Client: The target is the bacterial transcriptional regulator BlaI, with this sequence: MARPKAEQPTPGELEILKVLWERGSPATVRDVMDILNGRQEPARAYTSVMSLMNVMAEKGLLRRSPHGRAFLYEPATPRDRTLRSLLGETLERAYEGSASLLVAHLLDQSAPTAEELGRIRSLLDEYESRSSEEPQQGGAPCRRPRTKRSSG

The starting minibinder is: QSYYSSKELEEALKENASIMLEILKELAEDNPYLMEKKDEFERRFDDAARRGDEKAMMSVFDELVRFLAEN

Predicted starting complex, target first:
Amino acid sequence: MARPKAEQPTPGELEILKVLWERGSPATVRDVMDILNGRQEPARAYTSVMSLMNVMAEKGLLRRSPHGRAFLYEPATPRDRTLRSLLGETLERAYEGSASLLVAHLLDQSAPTAEELGRIRSLLDEYESRSSEEPQQGGAPCRRPRTKRSSG
Amino acid sequence: QSYYSSKELEEALKENASIMLEILKELAEDNPYLMEKKDEFERRFDDAARRGDEKAMMSVFDELVRFLAEN
Repeated sequence: MARPKAEQPTPGELEILKVLWERGSPATVRDVMDILNGRQEPARAYTSVMSLMNVMAEKGLLRRSPHGRAFLYEPATPRDRTLRSLLGETLERAYEGSASLLVAHLLDQSAPTAEELGRIRSLLDEYESRSSEEPQQGGAPCRRPRTKRSSG
Repeated sequence: QSYYSSKELEEALKENASIMLEILKELAEDNPYLMEKKDEFERRFDDAARRGDEKAMMSVFDELVRFLAEN
């Protein structure tokens, strides 16, 4: 049986992943539906949420296991890995690897607060410190927040 | 990995397959091809269930899920 190509979650699938990441434990379709319906209108039908969650399991976005007469679902991949993959795909496909263009558009779009700008500035400063100590390879650099080292 | 019994898996498969087949039936209301597929999936699943063939039941269920994703 051929599996579909690498799975990027659709917007609706991402909403379900966010529910499951926040919950932090396996959930039934009804558990997920109840949370989604507490957030937005119009209310989603049970069968719609069920169909989507089973499609997500077939695509490999969720793991599915039996519990009584129902299935329990949980994300197949950790949150950070999924988010990094979505960002990396956007950077490569839409921005042709241009981090500066992506950041420019991000700032224009999100209009970050002064507090958030300060955090972004700190991240840039920390990256520059690492770059002066560690040579970069061509291709996709590793974006480590920092390295713990002995003073010395 | 979850710990579960063979009976638990069968019960979950029967319940979820029933719901998925009802969804397909609703989609098929004005589409004879989809109605024929619904009847085919239902027959195959029921046959596997009568035999107690969990592997066949799971296979039909996953195929039904994939079919609904494509249609």

Consultant: All the structures and binding outcomes we discuss come from computation, and none from measurement.

Client: The first trial makes L9R/D62N/V65I in the binder. What happens?

Consultant: Computed binding goes down sharply, and the variant has no reliable pose. In the starting design, L9 rests on the target's P66, V65 lies against its N54 and E58, and D62 forms a salt bridge with its R64 while sitting near the like-charged E58. With the edits made together, none can be singled out. The starting design remains the running best.

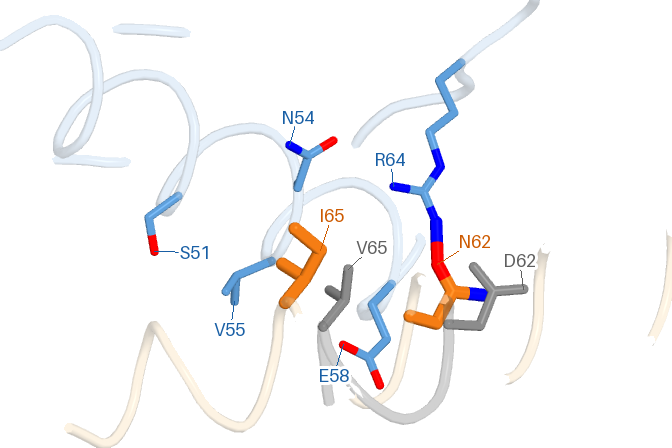
V65I and D62N near the target's N54, E58 and R64, with old side chains in gray, new ones in orange and target residues in blue. Throughout, dashed lines are the polar contacts of just the one model drawn; only those that persist from model to model count as bonds in the text.

Client: What about F61I, in the binder's third helix?

Consultant: That is a large predicted loss, so F61 stays. Its ring lies against the target's R64 and F71, while the isoleucine variant cannot be placed with confidence. A flat aromatic face may suit those neighbors better than a branched aliphatic group.

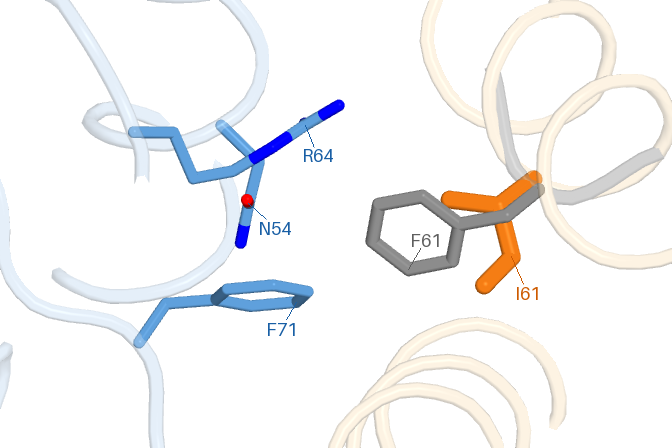
F61I laid onto the earlier design's pose, beside the target's N54, R64 and F71.

Client: And A12W, in the first helix?

Consultant: It comes out behind in the prediction and is dropped. The binder's A12 tucks its methyl group against the target's P66 and F71. No dependable pose emerges with tryptophan, which plausibly needs more room than this spot offers.

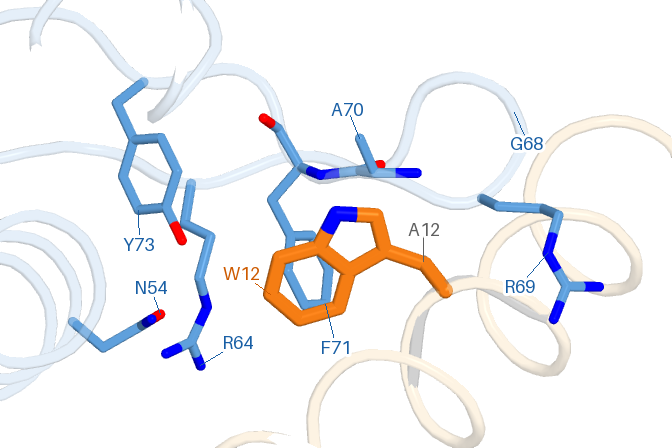
A12W superimposed on the earlier pose, with the target's G68, R69, A70 and F71.

Client: How does E15K fare?

Consultant: Predicted affinity decreases steeply, and E15 is kept. This binder glutamate forms a salt bridge with R69, in a loop of the target. The variant has no trustworthy pose, but lysine would put positive charge beside positive charge, a likely reason for the loss.

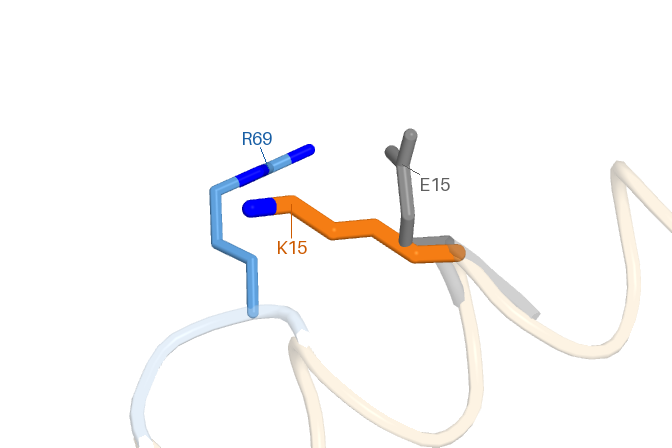
E15K laid onto the earlier pose, next to the target's R69.

Client: What comes of I23E/N31S/D62N?

Consultant: A predicted gain, and this becomes the running best. The binder's I23 only leaned on the target's T47, whereas E23 also hydrogen bonds to it. N62 gives up the salt bridge with the target's R64, but rests against its E58 without the repulsion an aspartate would bring. Binder position 31, in a loop, has no lasting target contact before or after, and the binder's F61 gains contact with the target's N54. This trial alone cannot divide the credit.

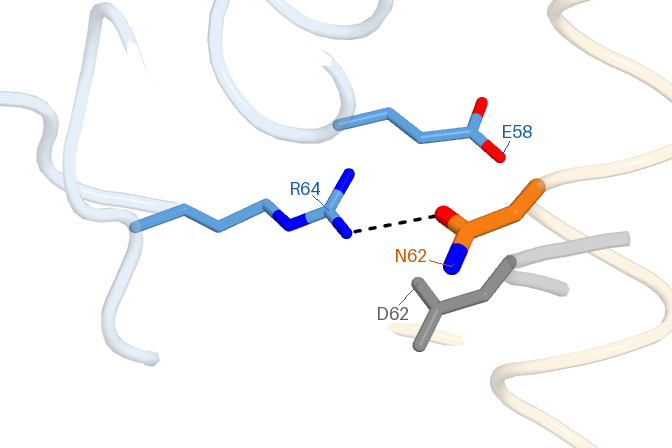
D62N beside the target's E58 and R64.

Client: Next is E11K. What does that do?

Consultant: Computed binding is essentially unchanged, and the edit is not carried forward. The binder's E11 only grazes the target's R69, and lysine likewise just brushes G68 and R69. Such glancing contact may explain why reversing the charge matters so much less here than at position 15.

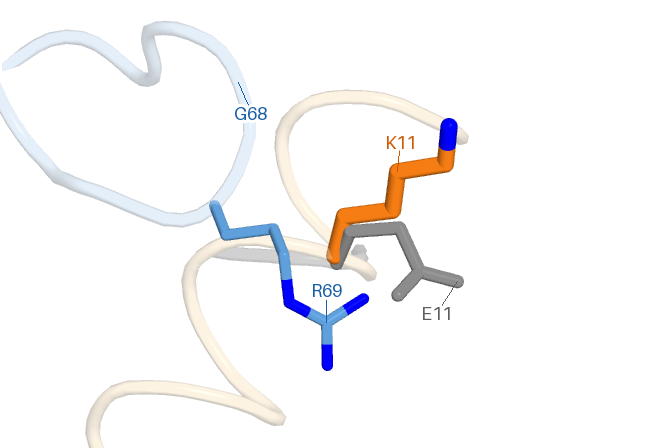
E11K near the target's G68 and R69.

Client: What if E23I restores the original residue?

Consultant: The reversal is computed to be unfavorable, so E23 stays. Isoleucine still touches the target's T47 but cannot hydrogen bond to it. This isolates one edit from the earlier combination and suggests that a polar partner for the threonine contributes.

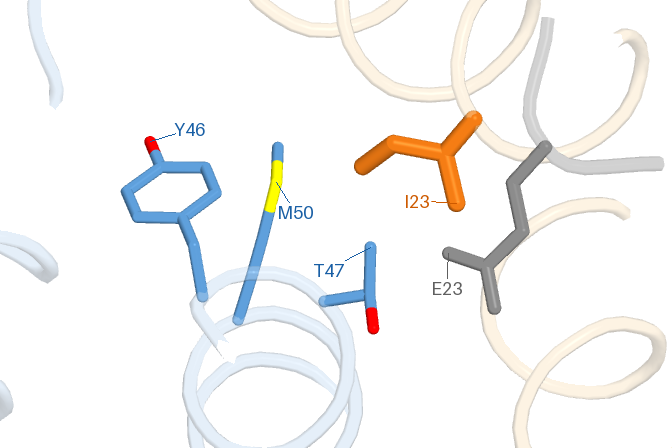
E23I with the target's Y46, T47 and M50.

Client: How about F61S?

Consultant: Computed binding goes down, and the running best is unchanged. Here the binder's F61 sits against the target's N54, while serine makes no persistent target contact. The binder's A12 picks up contact with the target's A70, which apparently does not make up for the missing ring.

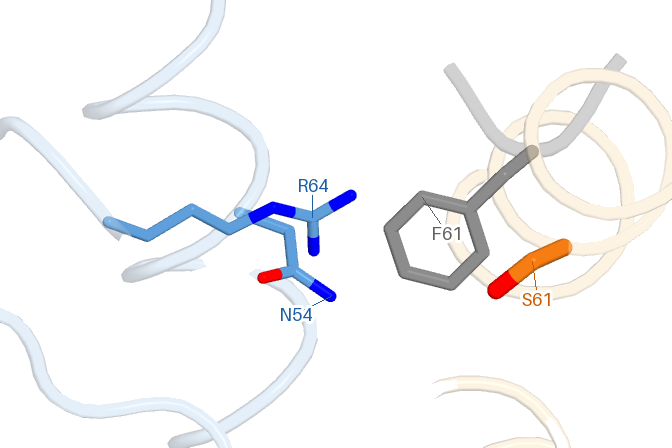
F61S near the target's N54 and R64.

Client: And E15V/N16F/F61Y together?

Consultant: They come out far behind in the prediction, without a credible pose, and are discarded. Before the edits, the binder's E15 touches the target's R69, N16 lies on M50 and F71, and F61 meets N54. Lost charge, added bulk or the new hydroxyl could each be responsible.

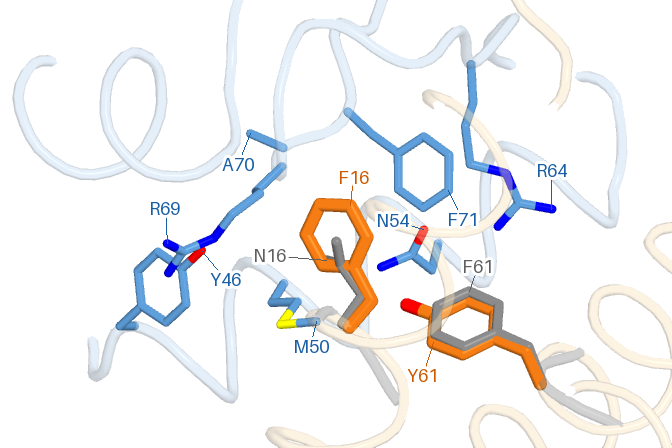
N16F and F61Y placed on the earlier pose, among the target's M50, N54, R69 and F71.

Client: What is the outcome for L13F?

Consultant: Predicted affinity decreases, so L13 is retained. Either side chain contacts the target's F71, but with phenylalanine the binder's L9, a helical turn away, loses its own contact with that ring. The larger residue may disturb how its neighbors fit around F71.

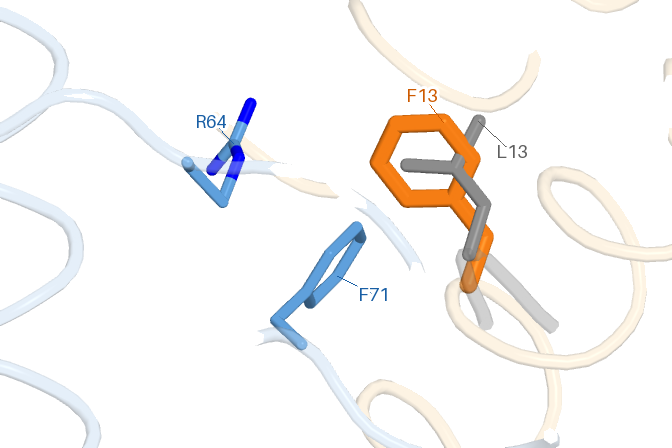
L13F beside the target's R64 and F71.

Client: What does V65N give?

Consultant: Computed binding goes up substantially, making this the new running best. The binder's valine simply rested on the target's N54. Asparagine lies against both S51 and N54, and hydrogen bonds to N54 and to the backbone of S51. A short amide can both donate and accept hydrogen bonds, which seems to suit this polar stretch of target helix.

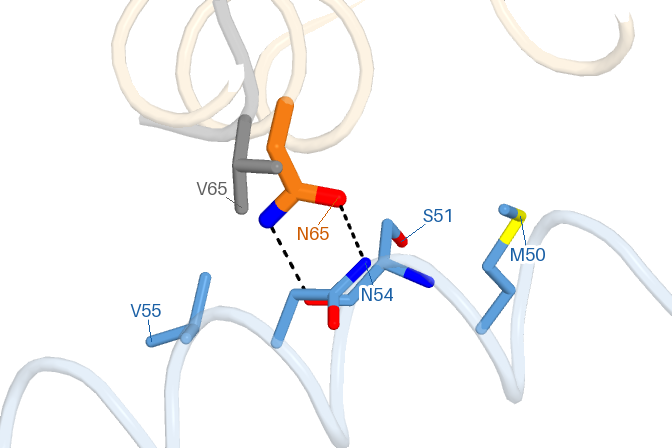
V65N with the target's M50, S51, N54 and V55.

Client: How does F61L compare with that?

Consultant: It is computed to be strongly unfavorable and is set aside. In the running best, the binder's F61 touches both N54 and F71 of the target, and with leucine no convincing pose is found. Isoleucine, serine and leucine all falling short suggests that the ring's shape matters, beyond simply being hydrophobic.

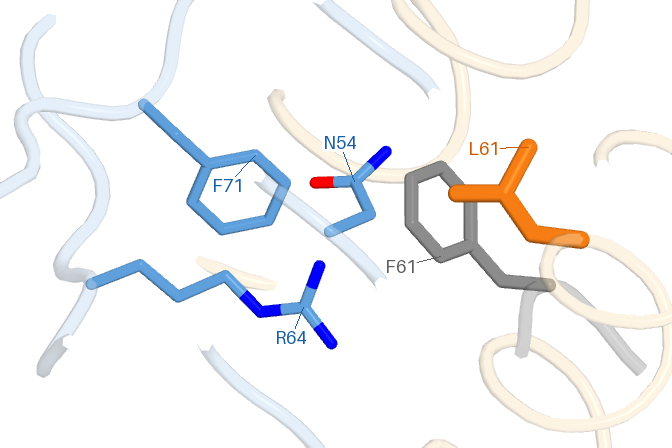
F61L near the target's N54, R64 and F71.

Client: Then E8P/E23P/N65Q?

Consultant: A heavy predicted loss, with no reliable pose, so none is kept. The binder's E8 touches the target's P66 and hydrogen bonds to the backbone of G68, E23 rests on T47, and N65 bonds to S51 and N54. Prolines could disrupt the first helix, and glutamine moves the amide farther out, but the effects cannot be separated.

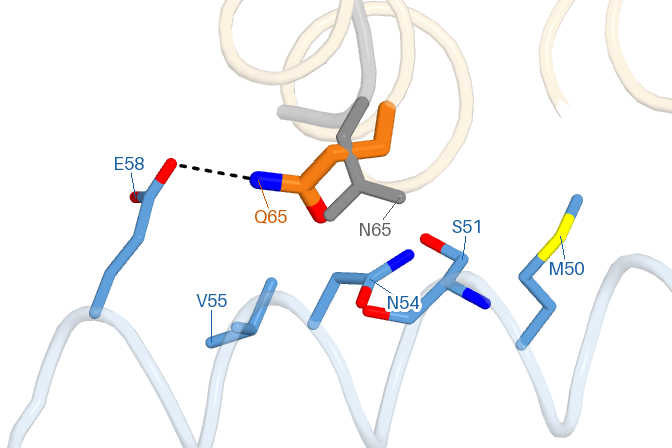
N65Q beside the target's S51, N54 and V55.

Client: What about Y4M/F61L/N65H?

Consultant: Predicted affinity decreases greatly, and the running best stands. The binder's Y4, in a loop, lies on the target's S65 and P66, and the other edits replace the ring against F71 and the amide bonded to S51 and N54. The variant's pose is uncertain. Since F61L alone is already a large predicted loss, we learn little about Y4M or N65H.

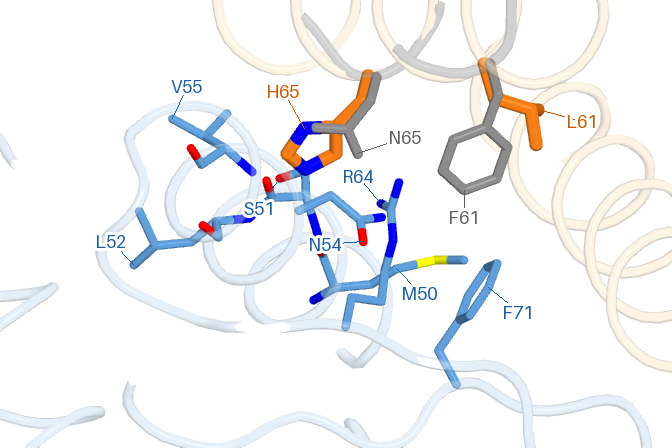
N65H and F61L overlaid on the earlier pose, with the target's S51, N54, R64 and F71.

Client: How does L9I turn out?

Consultant: It comes out behind in the prediction, and leucine stays. The binder's L9 reaches both P66 and F71 of the target, but isoleucine reaches only P66. The binder's F61 also loses contact with F71, and its E8 and N16 lose hydrogen bonds to the target backbone at G68 and R69, respectively. Branching closer to the backbone seems to loosen the fit across this whole patch.

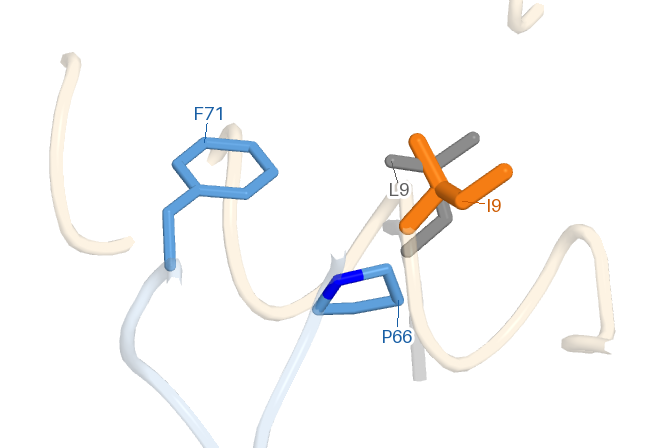
L9I against the target's P66 and F71.

Client: And A12E?

Consultant: Computed binding goes down a long way, so A12 is kept. The variant cannot be confidently positioned, but it would bring a longer, charged side chain to where alanine meets the target's nonpolar P66 and F71. Together with the tryptophan result, that points to a snug site suited to a small residue.

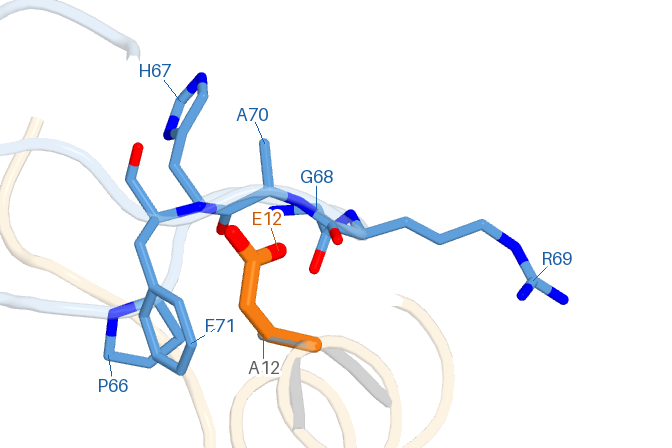
A12E laid onto the earlier pose, near the target's P66, R69, A70 and F71.

Client: What happens with M20Q?

Consultant: Predicted affinity increases, and this takes over as the running best. The binder's methionine contacted only the target's M50. Glutamine keeps that contact, adds one with T47, and hydrogen bonds to S51 and the backbone of T47. Elsewhere, the binder's M58 now touches the target's R64 and the binder's N62 hydrogen bonds to that arginine, while N65 loses its hydrogen bonds to S51 and N54. The new polar contacts appear to outweigh those given up.

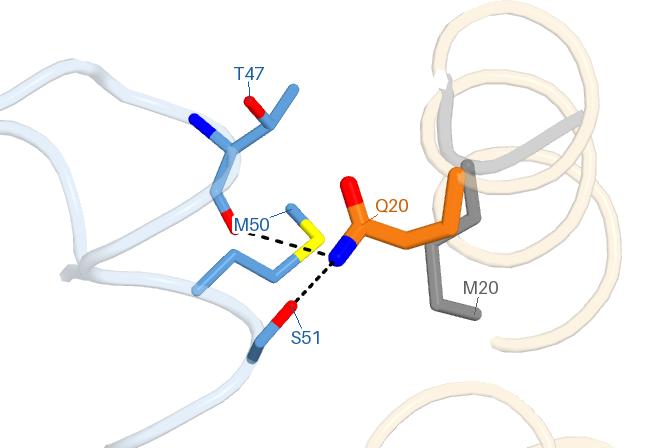
M20Q with the target's T47, M50 and S51.

Client: What do L9R/I19M/N65I do?

Consultant: They bring a large predicted loss and are not carried forward. In the running best, the binder's L9 sits on the target's P66 and F71, I19 on Y46, and N65 on S51 and N54. The variant has no dependable pose. As in the first trial, arginine at 9 and isoleucine at 65 arrive together, so either or both could be at fault, as could I19M.

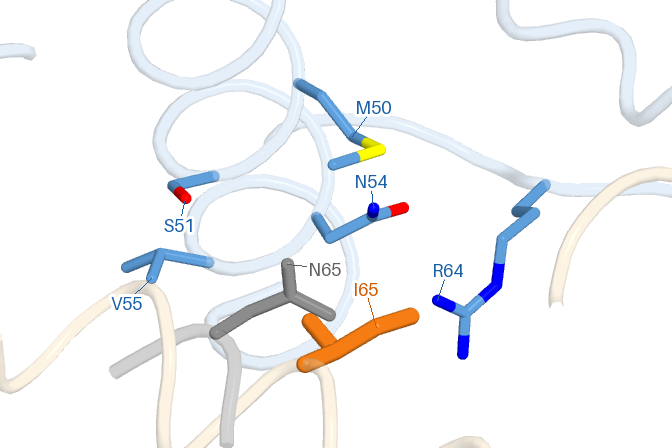
N65I near the target's S51, N54 and V55.

Client: And L27Q?

Consultant: The prediction stays about level, and the edit is not adopted. Neither leucine nor glutamine at this position of the binder's first helix keeps up any contact with the target, which fits the lack of effect.

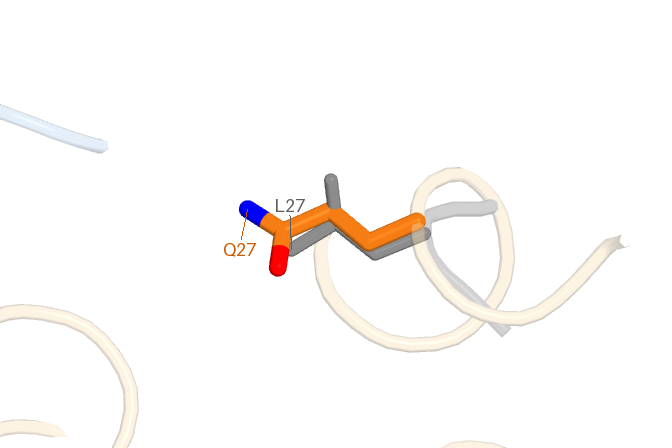
L27Q, with no target residue close enough to be drawn.

Client: Which design is best overall?

Consultant: The one carrying M20Q/I23E/N31S/D62N/V65N. It comes out far ahead of the start in the prediction, with a confidently modelled interface. Its sequence is: QSYYSSKELEEALKENASIQLEELKELAEDSPYLMEKKDEFERRFDDAARRGDEKAMMSVFNELNRFLAEN

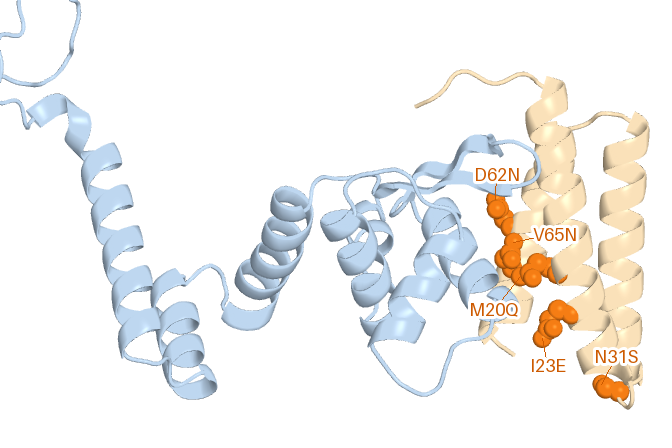
The whole final complex, with the target in pale blue, the binder in pale orange and side chains that differ from the start as orange spheres.

Client: So what does this target want from a binder?

Consultant: The predictions favor a close nonpolar fit around the target's P66 and F71, on its strands. The binder supplies it with leucines at 9 and 13, a small alanine at 12 and a phenylalanine at 61, which also reaches the target's N54. Beside that patch, they favor glutamate at binder position 15, facing the target's R69.

Along the target's helix, at T47, S51 and N54, they favor polar side chains over the original hydrophobic ones: glutamine at binder position 20, glutamate at 23 and asparagine at 65. The individual hydrogen bonds shift between designs, and in the final one E23 and N65 touch the target without them. The binder's N62 sits between the target's E58 and R64, though its contribution is never isolated. Binder Y4, N16, I19 and R66 also make contact, but are not tested singly, while the edits at 11 and 27 make little predicted difference.

The predictions argue against bulk or negative charge at binder position 12, positive charge at 15, and replacing the ring at 61 with an aliphatic or small side chain. Even modest changes of shape next to the target's F71, such as L9I and L13F, are computed to be unfavorable.